# Residue replacements in an antibody Fv designed against a LOXL2 SRCR domain

The target, an SRCR domain of human lysyl oxidase homolog 2 (LOXL2): VRLRGGAYIGEGRVEVLKNGEWGTVCDDKWDLVSASVVCRELGFGSAKEAVTGSRLGQGIGPIHLNEIQCTGNEKSIIDCKFNAESQGCNHEEDAGVRCN

The starting antibody Fv, with its heavy and light variable domains: VH: QVQLVESGGGVVRPGRSLRLSCAASGFTFSNSKMNWVRQAPGKGLEWVAYIGGDGSNTYYRDSVKGRFTISRDDSKNTLYLQMNSLRTEDTAVYYCAREEKIYLSGYIGTDYMDVWGLGTTVTVSS VL: DIVMTQSPLSLSVTPGEPASISCRSSQSLTSASGISYVDWYLQKPGHSPQLLIYLASRRISGVPDRFSGSGSGTEYTLKISRVEAEDVGVYYCMQDLERPYTFGQGTKLEIK

The two are predicted to dock like this:
């Protein structure tokens, strides 16, 4: 996982590597619990904000994860429950974080 | 006025094909997320298929996967459902529906079907 | 697939009286952040479905305030405080937590 397009370290659009290609995460069901999993995976602790509506910039390429449902205990965002197919998402819906 | 109008329904034998159309007006059809939902006689609603605004992202319920194809022609403001290898279980009124997203402060966005067509009837019988 | 079970399946109400429709799901529809992904639709006789309530409790614009939704986890309720003749039809709950989105069996509301 990586952050892109943020103004500060620990802020940005969430991108994940899948099948050798970086792609985005859809903001369907995107919440502070899921954002905190990303922030913790990157070493920033919890999330301050779950950013929706591509407010931290639109990505390009595939949308790898959709309908993310994290419990908050996952070590990586890829370990959360999700729909692997990019169902009904576009890059106006790219998810982001602002970490603490 | 936002409006969706389905057409292309009819009576066919099992194993045959039909193509449904949904004509959209009163909104920007390009980039709109669209769905097909069906209702068997005397039964409840059943979601069938989804297509994203750019047309590249599609999703189908398992019972129609491989037989039905959702598509769109944004130049004609028209949504399509190609139904192949029809079975008697596919008998239903078919609705097209626009999906919209609502963002809540402090919460994620969610999708709902805000505008529905009037439906077109497909009858599959021997 | 998430199974949505409605009760009652049929309801006959005197105009001006309240009505209550329940919907149960086979798994929780409430996220860890407390959001419940349940919608309510009304299908009037001879018409297509129309959205009434989203996220369990939020009315869509133009829906009268006599309609209210509530619930969390696996149990959800649609209430009509004073039923009017225009409220006749079949009410469906739907989950949109995960695909495939699924509907309840429907509750037919009639006027006595």
């Amino acid at each position: 996982v990586r952050l892109r397009g943020g103004a500060y370290i620990g802020e940005g659009r969430v991108e994940v590597l899948k099948n050798g290609e970086w792609g985005t995460v859809c903001d369907d069901k995107w919440d502070l619990v899921s954002a905190s999993v990303v922030c913790r995976e990157l070493g920033f602790g919890s999330a301050k904000e779950a950013v929706t509506g591509s407010r931290l910039g639109q990505g390009i390429g595939p949308i790898h994860l959709n309908e993310i449902q994290c419990t908050g205990n996952e070590k990586s965002i890829i370990d959360c429950k999700f729909n692997a197919e990019s169902q009904g998402c576009n890059h106006e819906e790219d998810a982001g974080v602002r970490c603490n | 006025q936002v409006q969706l109008v389905e057409s292309g329904g009819g009576v066919v034998r099992p194993g045959r094909s039909l193509r449904l159309s949904c004509a959209a007006s009163g909104f920007t059809f390009s980039n709109s997320k669209m769905n097909w939902v069906r209702q068997a006689p005397g039964k409840g609603l059943e979601w069938v298929a989804y297509i994203g605004g750019d047309g590249s992202n599609t999703y189908y319920r398992d019972s129609v996967k491989g037989r039905f194809t959702i598509s769109r022609d944004d130049s004609k403001n028209t949504l399509y459902l190609q139904m192949n290898s029809l079975r008697t279980e596919d008998t239903a009124v078919y609705y097209c529906a626009r999906e919209e997203k609502i963002y809540l402060s402090g919460y994620i966005g969610t999708d709902y079907m805000d505008v529905w067509g009037l439906g077109t009837t497909v009858t599959v019988s021997s | 697939d998430i199974v949505m079970t409605q009760s009652p399946l049929s309801l006959s109400v005197t105009p001006g009286e309240p009505a209550s429709i329940s919907c149960r799901s086979s798994q929780s529809l409430t996220s860890a952040s407390g959001i419940s992904y349940v919608d309510w639709y009304l299908q009037k006789p001879g018409h297509s479905p129309q959205l009434l309530i989203y996220l369990a409790s939020r009315r869509i614009s133009g829906v009268p305030d006599r309609f209210s939704g509530s619930g969390s986890g696996t149990e959800y309720t649609l209430k009509i405080s004073r039923v009017e003749a225009e409220d006749v039809g079949v009410y469906y709950c739907m989950q949109d937590l995960e695909r495939p989105y699924t509907f309840g069996q429907g509750t037919k509301l009639e006027i006595k």

The site lay mostly in the target's loops. It included an acidic group, D27, D28, D31, E92 and E93, along with the basic K29 and a stretch of small and polar residues from S86 to N90. E67, Q69, T71 and K81 added more polar surface, as did T52 and R55, while helical L32 and V33 and the strand residue A50 offered some nonpolar surface.

Binder residues are always marked heavy or light, and numbering runs sequentially along each chain rather than following an antibody scheme. All structures and binding effects were predicted from computer models, not measured. Each mutant was compared with the template, the best design up to that point. The first template was the starting Fv, which could not be placed reliably on the target.

## Heavy G109->Y

Swapped into the template, heavy G109->Y left predicted binding just as poor. The replacement put a large aromatic ring on a flexible glycine position in CDR-H3, but neither version had a dependable pose from which to read contacts. The template was kept.

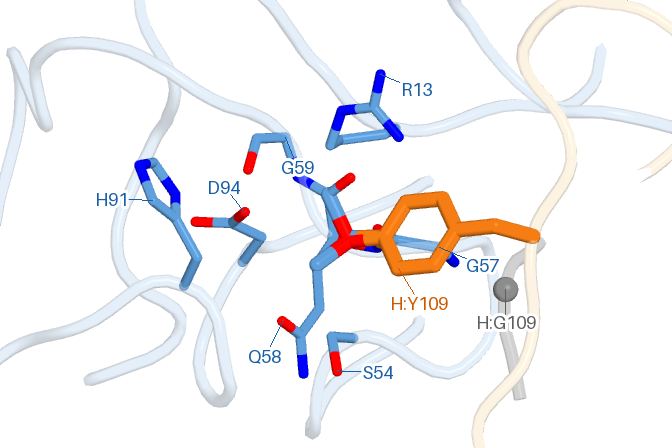
Heavy G109->Y, with the old binder laid onto the new pose, shows the old residue in gray, the new in orange, and target residues including R13, Q58, H91 and D94 in blue. Each close-up shows one of several predicted models, with close polar atoms joined by dashes; the discussion ignores those that don't recur across predictions.

## Heavy K101->R and heavy I108->L

For the mutant with heavy K101->R and heavy I108->L, modelled binding was as poor as the template's. Both CDR-H3 replacements were conservative, one preserving a positive charge and the other a branched hydrocarbon. The Fv still had no well-defined placement, and neither was retained.

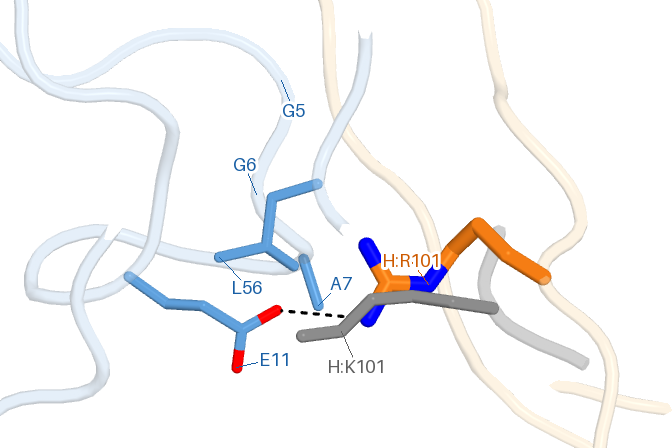
Heavy K101->R is shown near target G5, G6, A7, E11 and L56, with the old binder laid onto the new pose.

## Heavy D111->H and light S31->N

Carrying heavy D111->H and light S31->N, the Fv was predicted to bind far more tightly. A credible pose emerged, in which heavy H111 in CDR-H3 lay against target D28 and hydrogen-bonded to it, while light N31 in CDR-L1 hydrogen-bonded to target D31.

An aspartate facing target D28 would probably have been repelled, whereas histidine can donate a hydrogen bond to a carboxylate. Asparagine reaches farther than serine, which may have helped at target D31. Because the replacements arrived together, neither could be credited alone. Both entered the template.

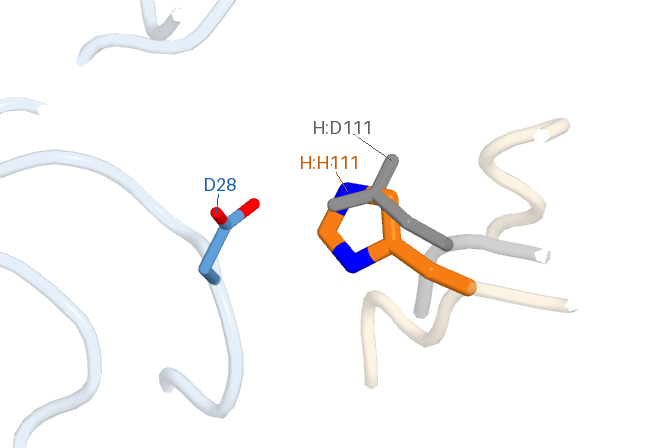
Heavy D111->H is shown with target D28.

## Heavy Y107->S

With heavy Y107->S, the modelled complex seemed about as tightly bound. This CDR-H3 tyrosine had rested against target E49 and A50. Serine still touched target A50 and hydrogen-bonded to its backbone, while its own backbone bonded to target T52. Heavy Y50 and heavy Y59 gained bonds to the target backbone between E85 and G88, and heavy G109 lost its backbone bond with target K29. Polar contacts apparently made up for the ring without improving on it, and the template stood.

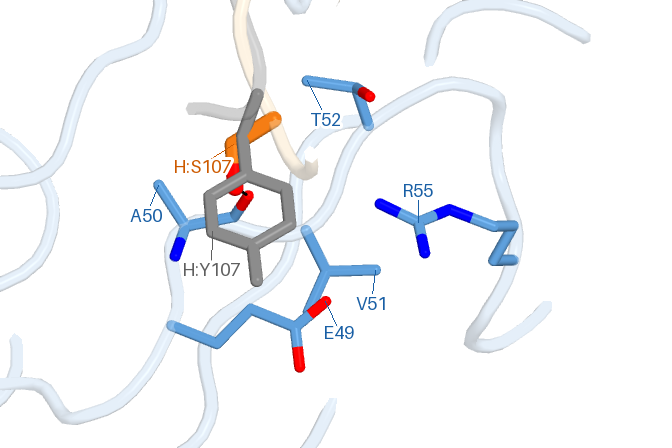
Heavy Y107->S is shown with target E49, A50, V51, T52 and R55.

## Heavy N57->G

Introduced into the template, heavy N57->G boosted predicted binding. The CDR-H2 asparagine had packed against target S86, Q87 and G88, which glycine only grazed. Heavy Y107 also lost its packing against target A50, and heavy G109 its backbone bond with target K29.

These losses did not explain the gain. Glycine permits backbone angles that strain most residues, so it may have let CDR-H2 sit more comfortably beside the target loop. The replacement was carried forward.

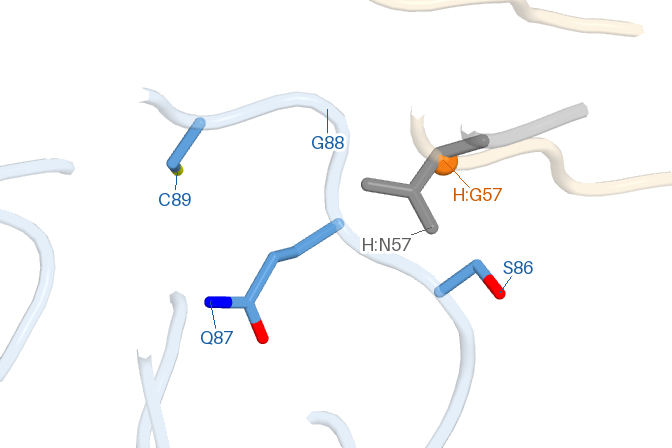
Heavy N57->G is shown beside target S86, Q87, G88 and C89.

## Heavy T58->Q

For the heavy T58->Q mutant, computed binding was essentially unchanged. Threonine had brushed target S86, and the longer glutamine merely brushed target Q87. In the same CDR-H2 loop, heavy S56 and heavy G57 gained contacts with target Q87 and heavy Y59 bonded to the backbone of target E85, while light L97 lost its packing against target Q69. Neither side chain seemed to contribute much directly, and threonine stayed.

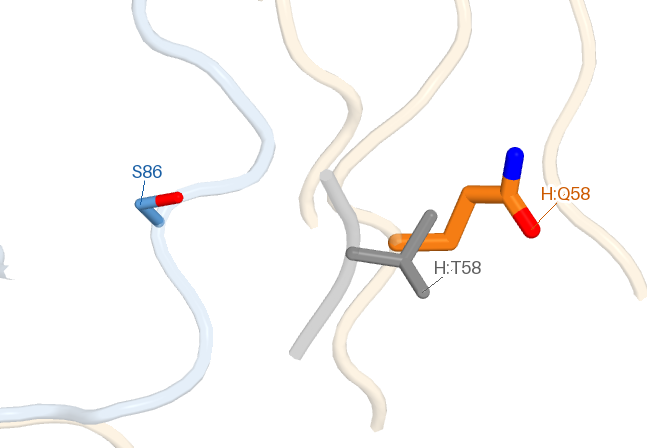
Heavy T58->Q is shown with target S86.

## Heavy Y59->T

Given heavy Y59->T, the Fv was expected to bind more tightly. The CDR-H2 tyrosine had made only glancing contact with target N83 and E85, and threonine made similarly faint contact with target Q87. Heavy K33 lost a hydrogen bond to the backbone of target G88, and light L97 lost its packing against target Q69.

Again, the contacts offered no clear explanation. Removing a bulky, little-used ring may have eased the fit against this target loop. The mutant became the template.

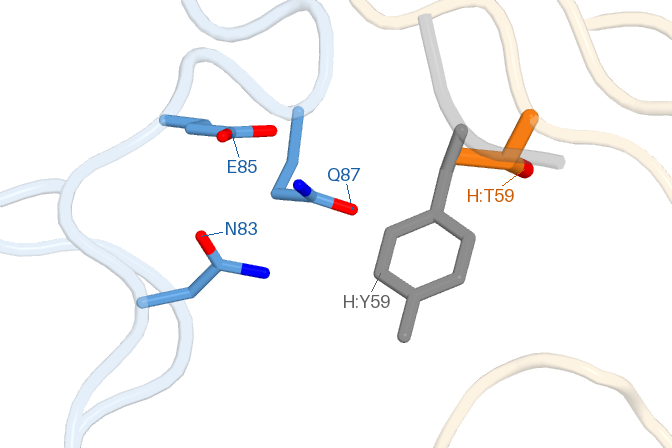
Heavy Y59->T is shown with target N83, E85 and Q87.

## Heavy K33->N

With heavy K33->N, the predicted complex was far more loosely bound. The CDR-H1 lysine had formed salt bridges with target D28 and E93, whereas the short, neutral asparagine scarcely reached target G88. Heavy Y50 and light R99 also lost their hydrogen bonds to target Q87, although heavy S56 gained contacts with that loop. The likeliest cause was the loss of a positive charge on a side chain long enough to reach the target's carboxylates. Lysine was kept.

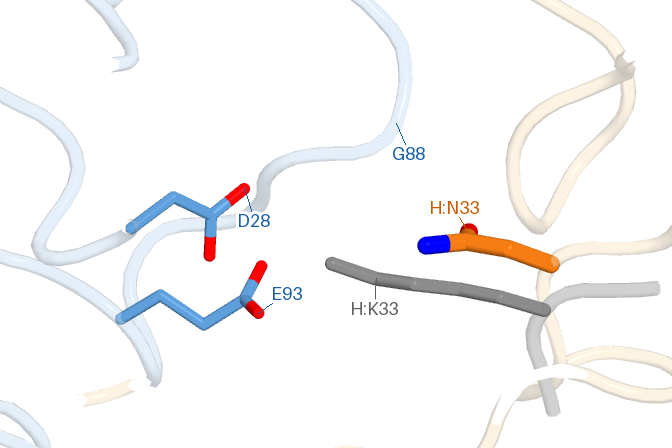
Heavy K33->N is shown with target D28, G88 and E93.

## Heavy S56->L

Placed in the template, heavy S56->L impaired predicted binding. The CDR-H2 serine had hydrogen-bonded to target S86, but leucine found no stable partner. Heavy Y50 and light R99 lost their bonds to target Q87, and new contacts, including a bond from light R99 to target S86, did not compensate. A larger side chain unable to hydrogen-bond probably suited this polar loop poorly, and it was not adopted.

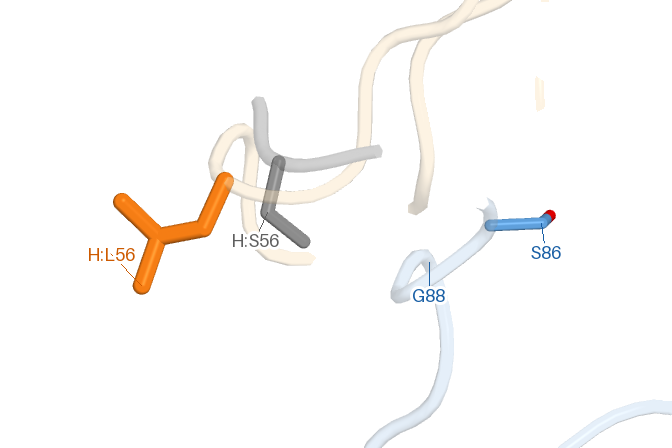
Heavy S56->L is shown with target S86 and G88.

## Light S33->A

For the light S33->A mutant, the modelled interface bound about as well as before. Serine in CDR-L1 had both touched and hydrogen-bonded to target D31. Alanine gave up the bond but packed against target D31 and V33, plausibly an even trade where acidic and nonpolar surface met. Among other shifts, light N31 gained a hydrogen bond to target Q69, while those from heavy H111 to target D28 and light R99 to target Q87 disappeared. The template kept serine.

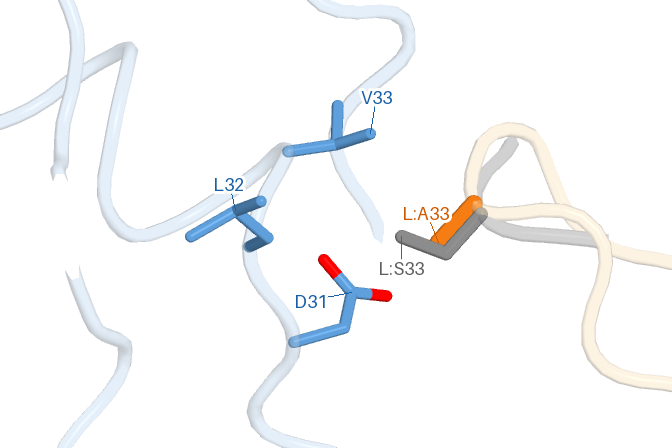
Light S33->A is shown with target D31, L32 and V33.

## Heavy G53->T

Bearing heavy G53->T, the Fv was predicted to bind more loosely. The CDR-H2 glycine had only skimmed target G88, and threonine added a hydrogen bond to target N90. Heavy T59 and light R99 found new bonds too, but heavy Y50 and light R99 lost theirs to target Q87, and the light L97 backbone lost its bond to target K29. The branched side chain may have made its local bond at the expense of the wider fit. Glycine stayed.

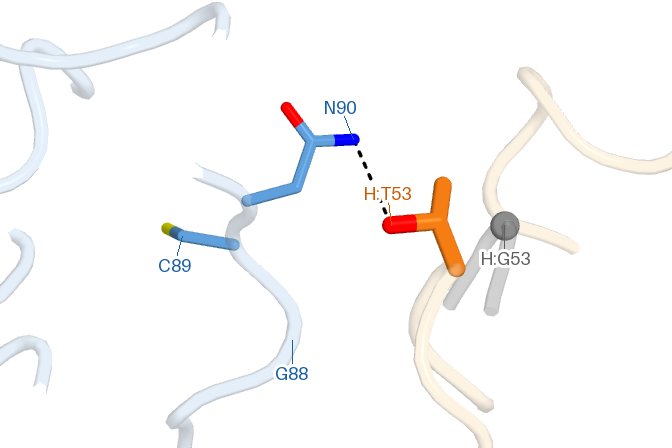
Heavy G53->T is shown with target G88, C89 and N90.

## Heavy G106->Y

With heavy G106->Y, the computed complex seemed more loosely bound. Glycine in CDR-H3 had lightly touched target A50, and tyrosine, for all its size, only grazed target E49, A50 and R55. Gains elsewhere included heavy Y107 packing against target L32, but the bonds from heavy Y50 and light R99 to target Q87 and from light L97 to target K29 were lost. The loop may have needed glycine's flexibility or small size, and the template was unchanged.

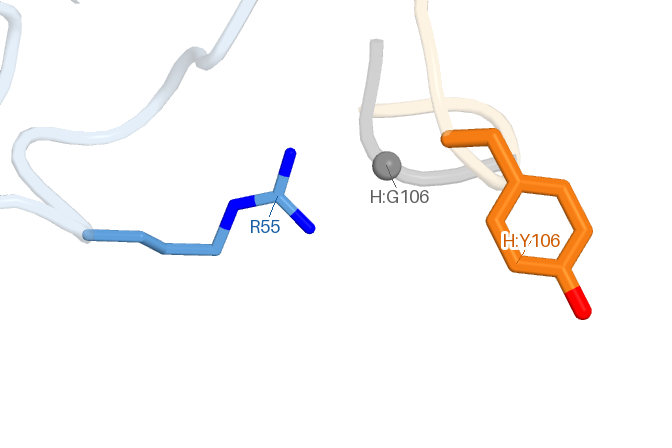
Heavy G106->Y is shown with target R55.

## Light L97->D

Swapped into the template, light L97->D made little difference to predicted binding. Leucine in CDR-L3 had bonded to target K29 through its backbone. Aspartate preserved that bond and added a salt bridge to the same lysine. However, the bridges from light E98 to target K81 and light R99 to target E67 were lost, as was the packing of light A32 against target T71. The new charge pair apparently only offset these losses, so leucine remained.

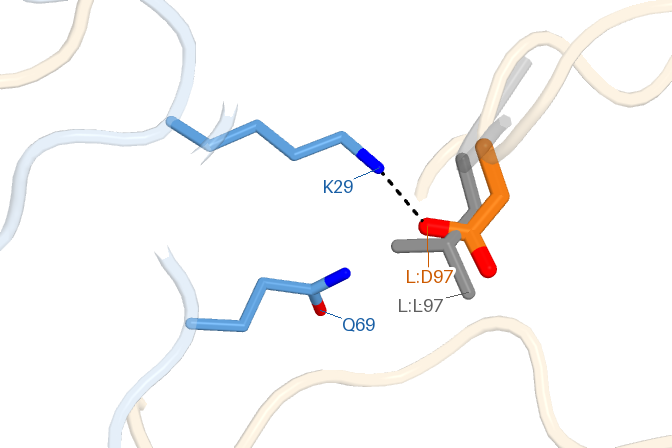
Light L97->D is shown with target K29 and Q69.

## Heavy Y107->M

For the heavy Y107->M mutant, expected binding was much the same. In this template, tyrosine made only marginal contact with target W30, A50, T52 and R55. The flexible, nonpolar methionine settled against target L32, a reasonable chemical match. Heavy D54 and heavy S56 gained contacts with target G88, and heavy K101 packed against target D28, but light L97 lost its bond to target K29. With no clear net benefit, methionine was not retained.

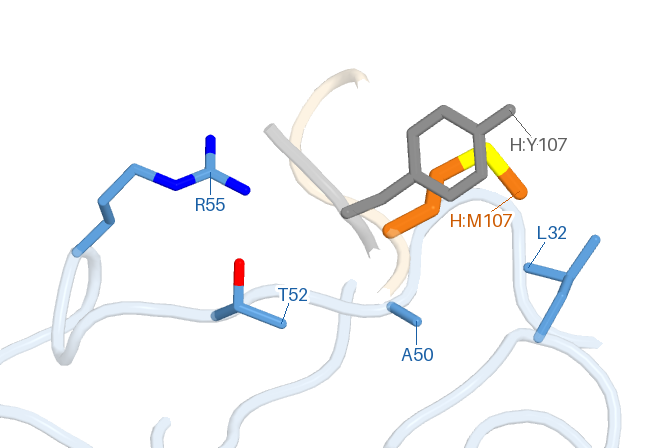
Heavy Y107->M is shown with target L32, A50, T52 and R55.

## Light R99->N

Carrying light R99->N, the Fv was predicted to hold the target more loosely. The CDR-L3 arginine had formed a salt bridge with target E67 and a hydrogen bond with target Q87. Asparagine made neither and only brushed target N83 and S86. Heavy Y50 lost its bond to target Q87 and light A32 its packing against target T71, despite new contacts from heavy K33 and heavy S56. Arginine's reach and charge probably both mattered, and it was kept.

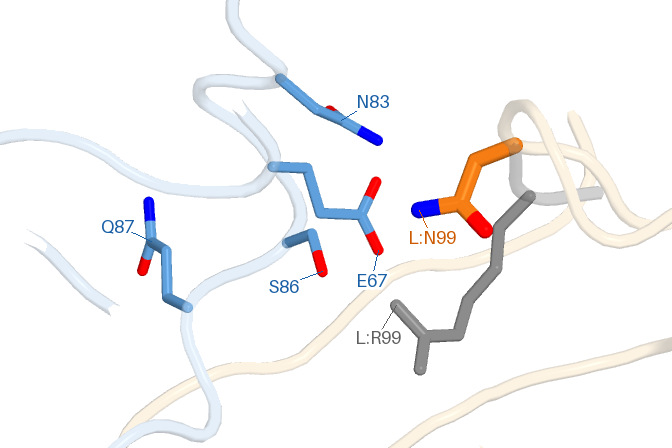
Light R99->N is shown with target E67, N83, S86 and Q87.

## Heavy L104->S

With heavy L104->S, the modelled complex was less tightly bound. Neither residue made lasting contact with the target, so the effect was presumably indirect. Heavy Y103 lost its hydrogen bond to target D27, heavy H111 its packing against target D28, and light E98 its salt bridge with target K81, while new contacts formed at target G88 and D31. Leucine may have supported the shape of CDR-H3, and it stayed in the template.

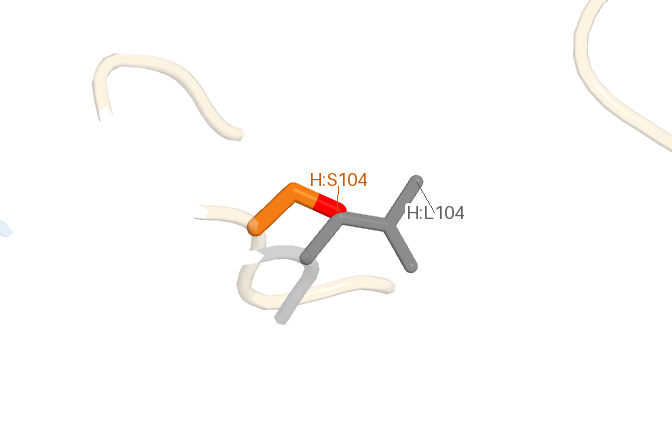
Heavy L104->S is shown with no target residue close enough to draw.

## Heavy Y107->N

Introduced into the template, heavy Y107->N did not appreciably alter predicted binding. Asparagine exchanged the tyrosine's faint contacts for a hydrogen bond to target R55, and heavy K33 gained one to the backbone of target G88. Exposed polar groups can bond to water instead, which may be why these additions earned so little. Tyrosine remained.

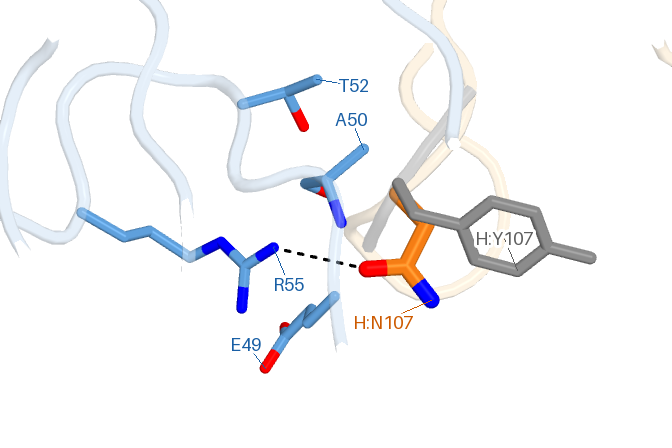
Heavy Y107->N is shown with target E49, A50, T52 and R55.

## Heavy S56->G

For the heavy S56->G mutant, the interface was computed to bind worse. Serine's hydrogen bond to target S86 vanished, leaving glycine in weak contact with target G88 and C89. Heavy Y50 shifted its bond from the backbone of target Q87 to that of G88, and heavy G53 bonded to target N90, while light A32 and light L97 lost contacts with target T71 and K29. Since both leucine and glycine fared worse, serine's hydroxyl probably mattered beyond its small size. Serine was kept.

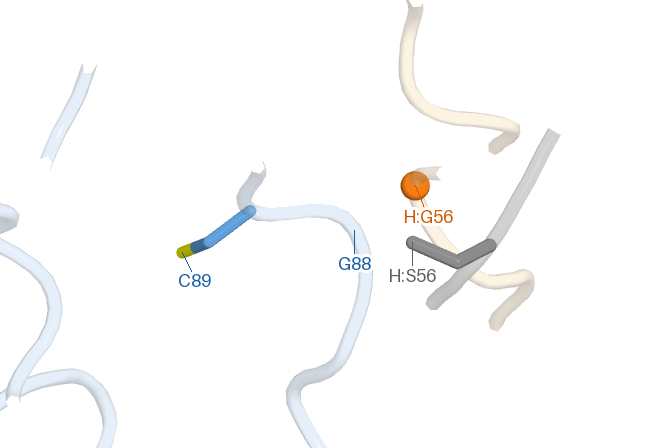
Heavy S56->G is shown near target G88 and C89, with the old binder laid onto the new pose.

## The final design

The best design overall combined heavy N57->G, heavy Y59->T, heavy D111->H and light S31->N. It was predicted to bind far better than the starting Fv, although confidence in its modelled interface was only moderate.

Its sequence: VH: QVQLVESGGGVVRPGRSLRLSCAASGFTFSNSKMNWVRQAPGKGLEWVAYIGGDGSGTTYRDSVKGRFTISRDDSKNTLYLQMNSLRTEDTAVYYCAREEKIYLSGYIGTHYMDVWGLGTTVTVSS VL: DIVMTQSPLSLSVTPGEPASISCRSSQSLTNASGISYVDWYLQKPGHSPQLLIYLASRRISGVPDRFSGSGSGTEYTLKISRVEAEDVGVYYCMQDLERPYTFGQGTKLEIK

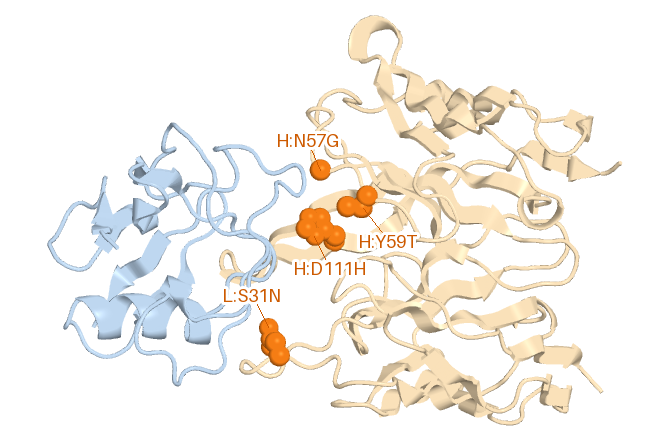
The whole final complex is shown with the target in pale blue, the binder in pale orange, and the side chains that differ from the start as orange spheres.

## What this target wanted from a binder

The predictions favored positive charges and hydrogen-bond donors opposite the target's acidic loops. Heavy K33 bridged target D28 and E93, and replacing it caused the largest predicted loss. Heavy K101 paired with target D27, D28 and E93, and heavy Y103 bonded to target D27, though neither was tested alone. Heavy H111 and light N31, facing target D28 and D31, were favored as a pair.

Around target S86 to N90, the models preferred a compact CDR-H2, with glycine at heavy 53 and 57, serine at heavy 56 and threonine at heavy 59. The bond from heavy Y50 to the backbone of target Q87 vanished in most mutants with weaker predicted binding, making it a possible sign of a good fit. In the light chain, the long, positive R99 was preferred over asparagine opposite target E67 and Q87. Alongside it, light E98 paired with target K81, while light Y37 and the backbones of light D96 and light L97 held target K29.

Heavy 107 tolerated serine, methionine and asparagine, light 33 alanine, and light 97 aspartate, all without clear gain. The predictions argued against removing the charged side chains of heavy K33 or light R99, losing the hydroxyl of heavy S56, adding bulk at heavy G53 or heavy G106, and trading heavy L104 for a small polar residue, even though it made no steady contact with the target.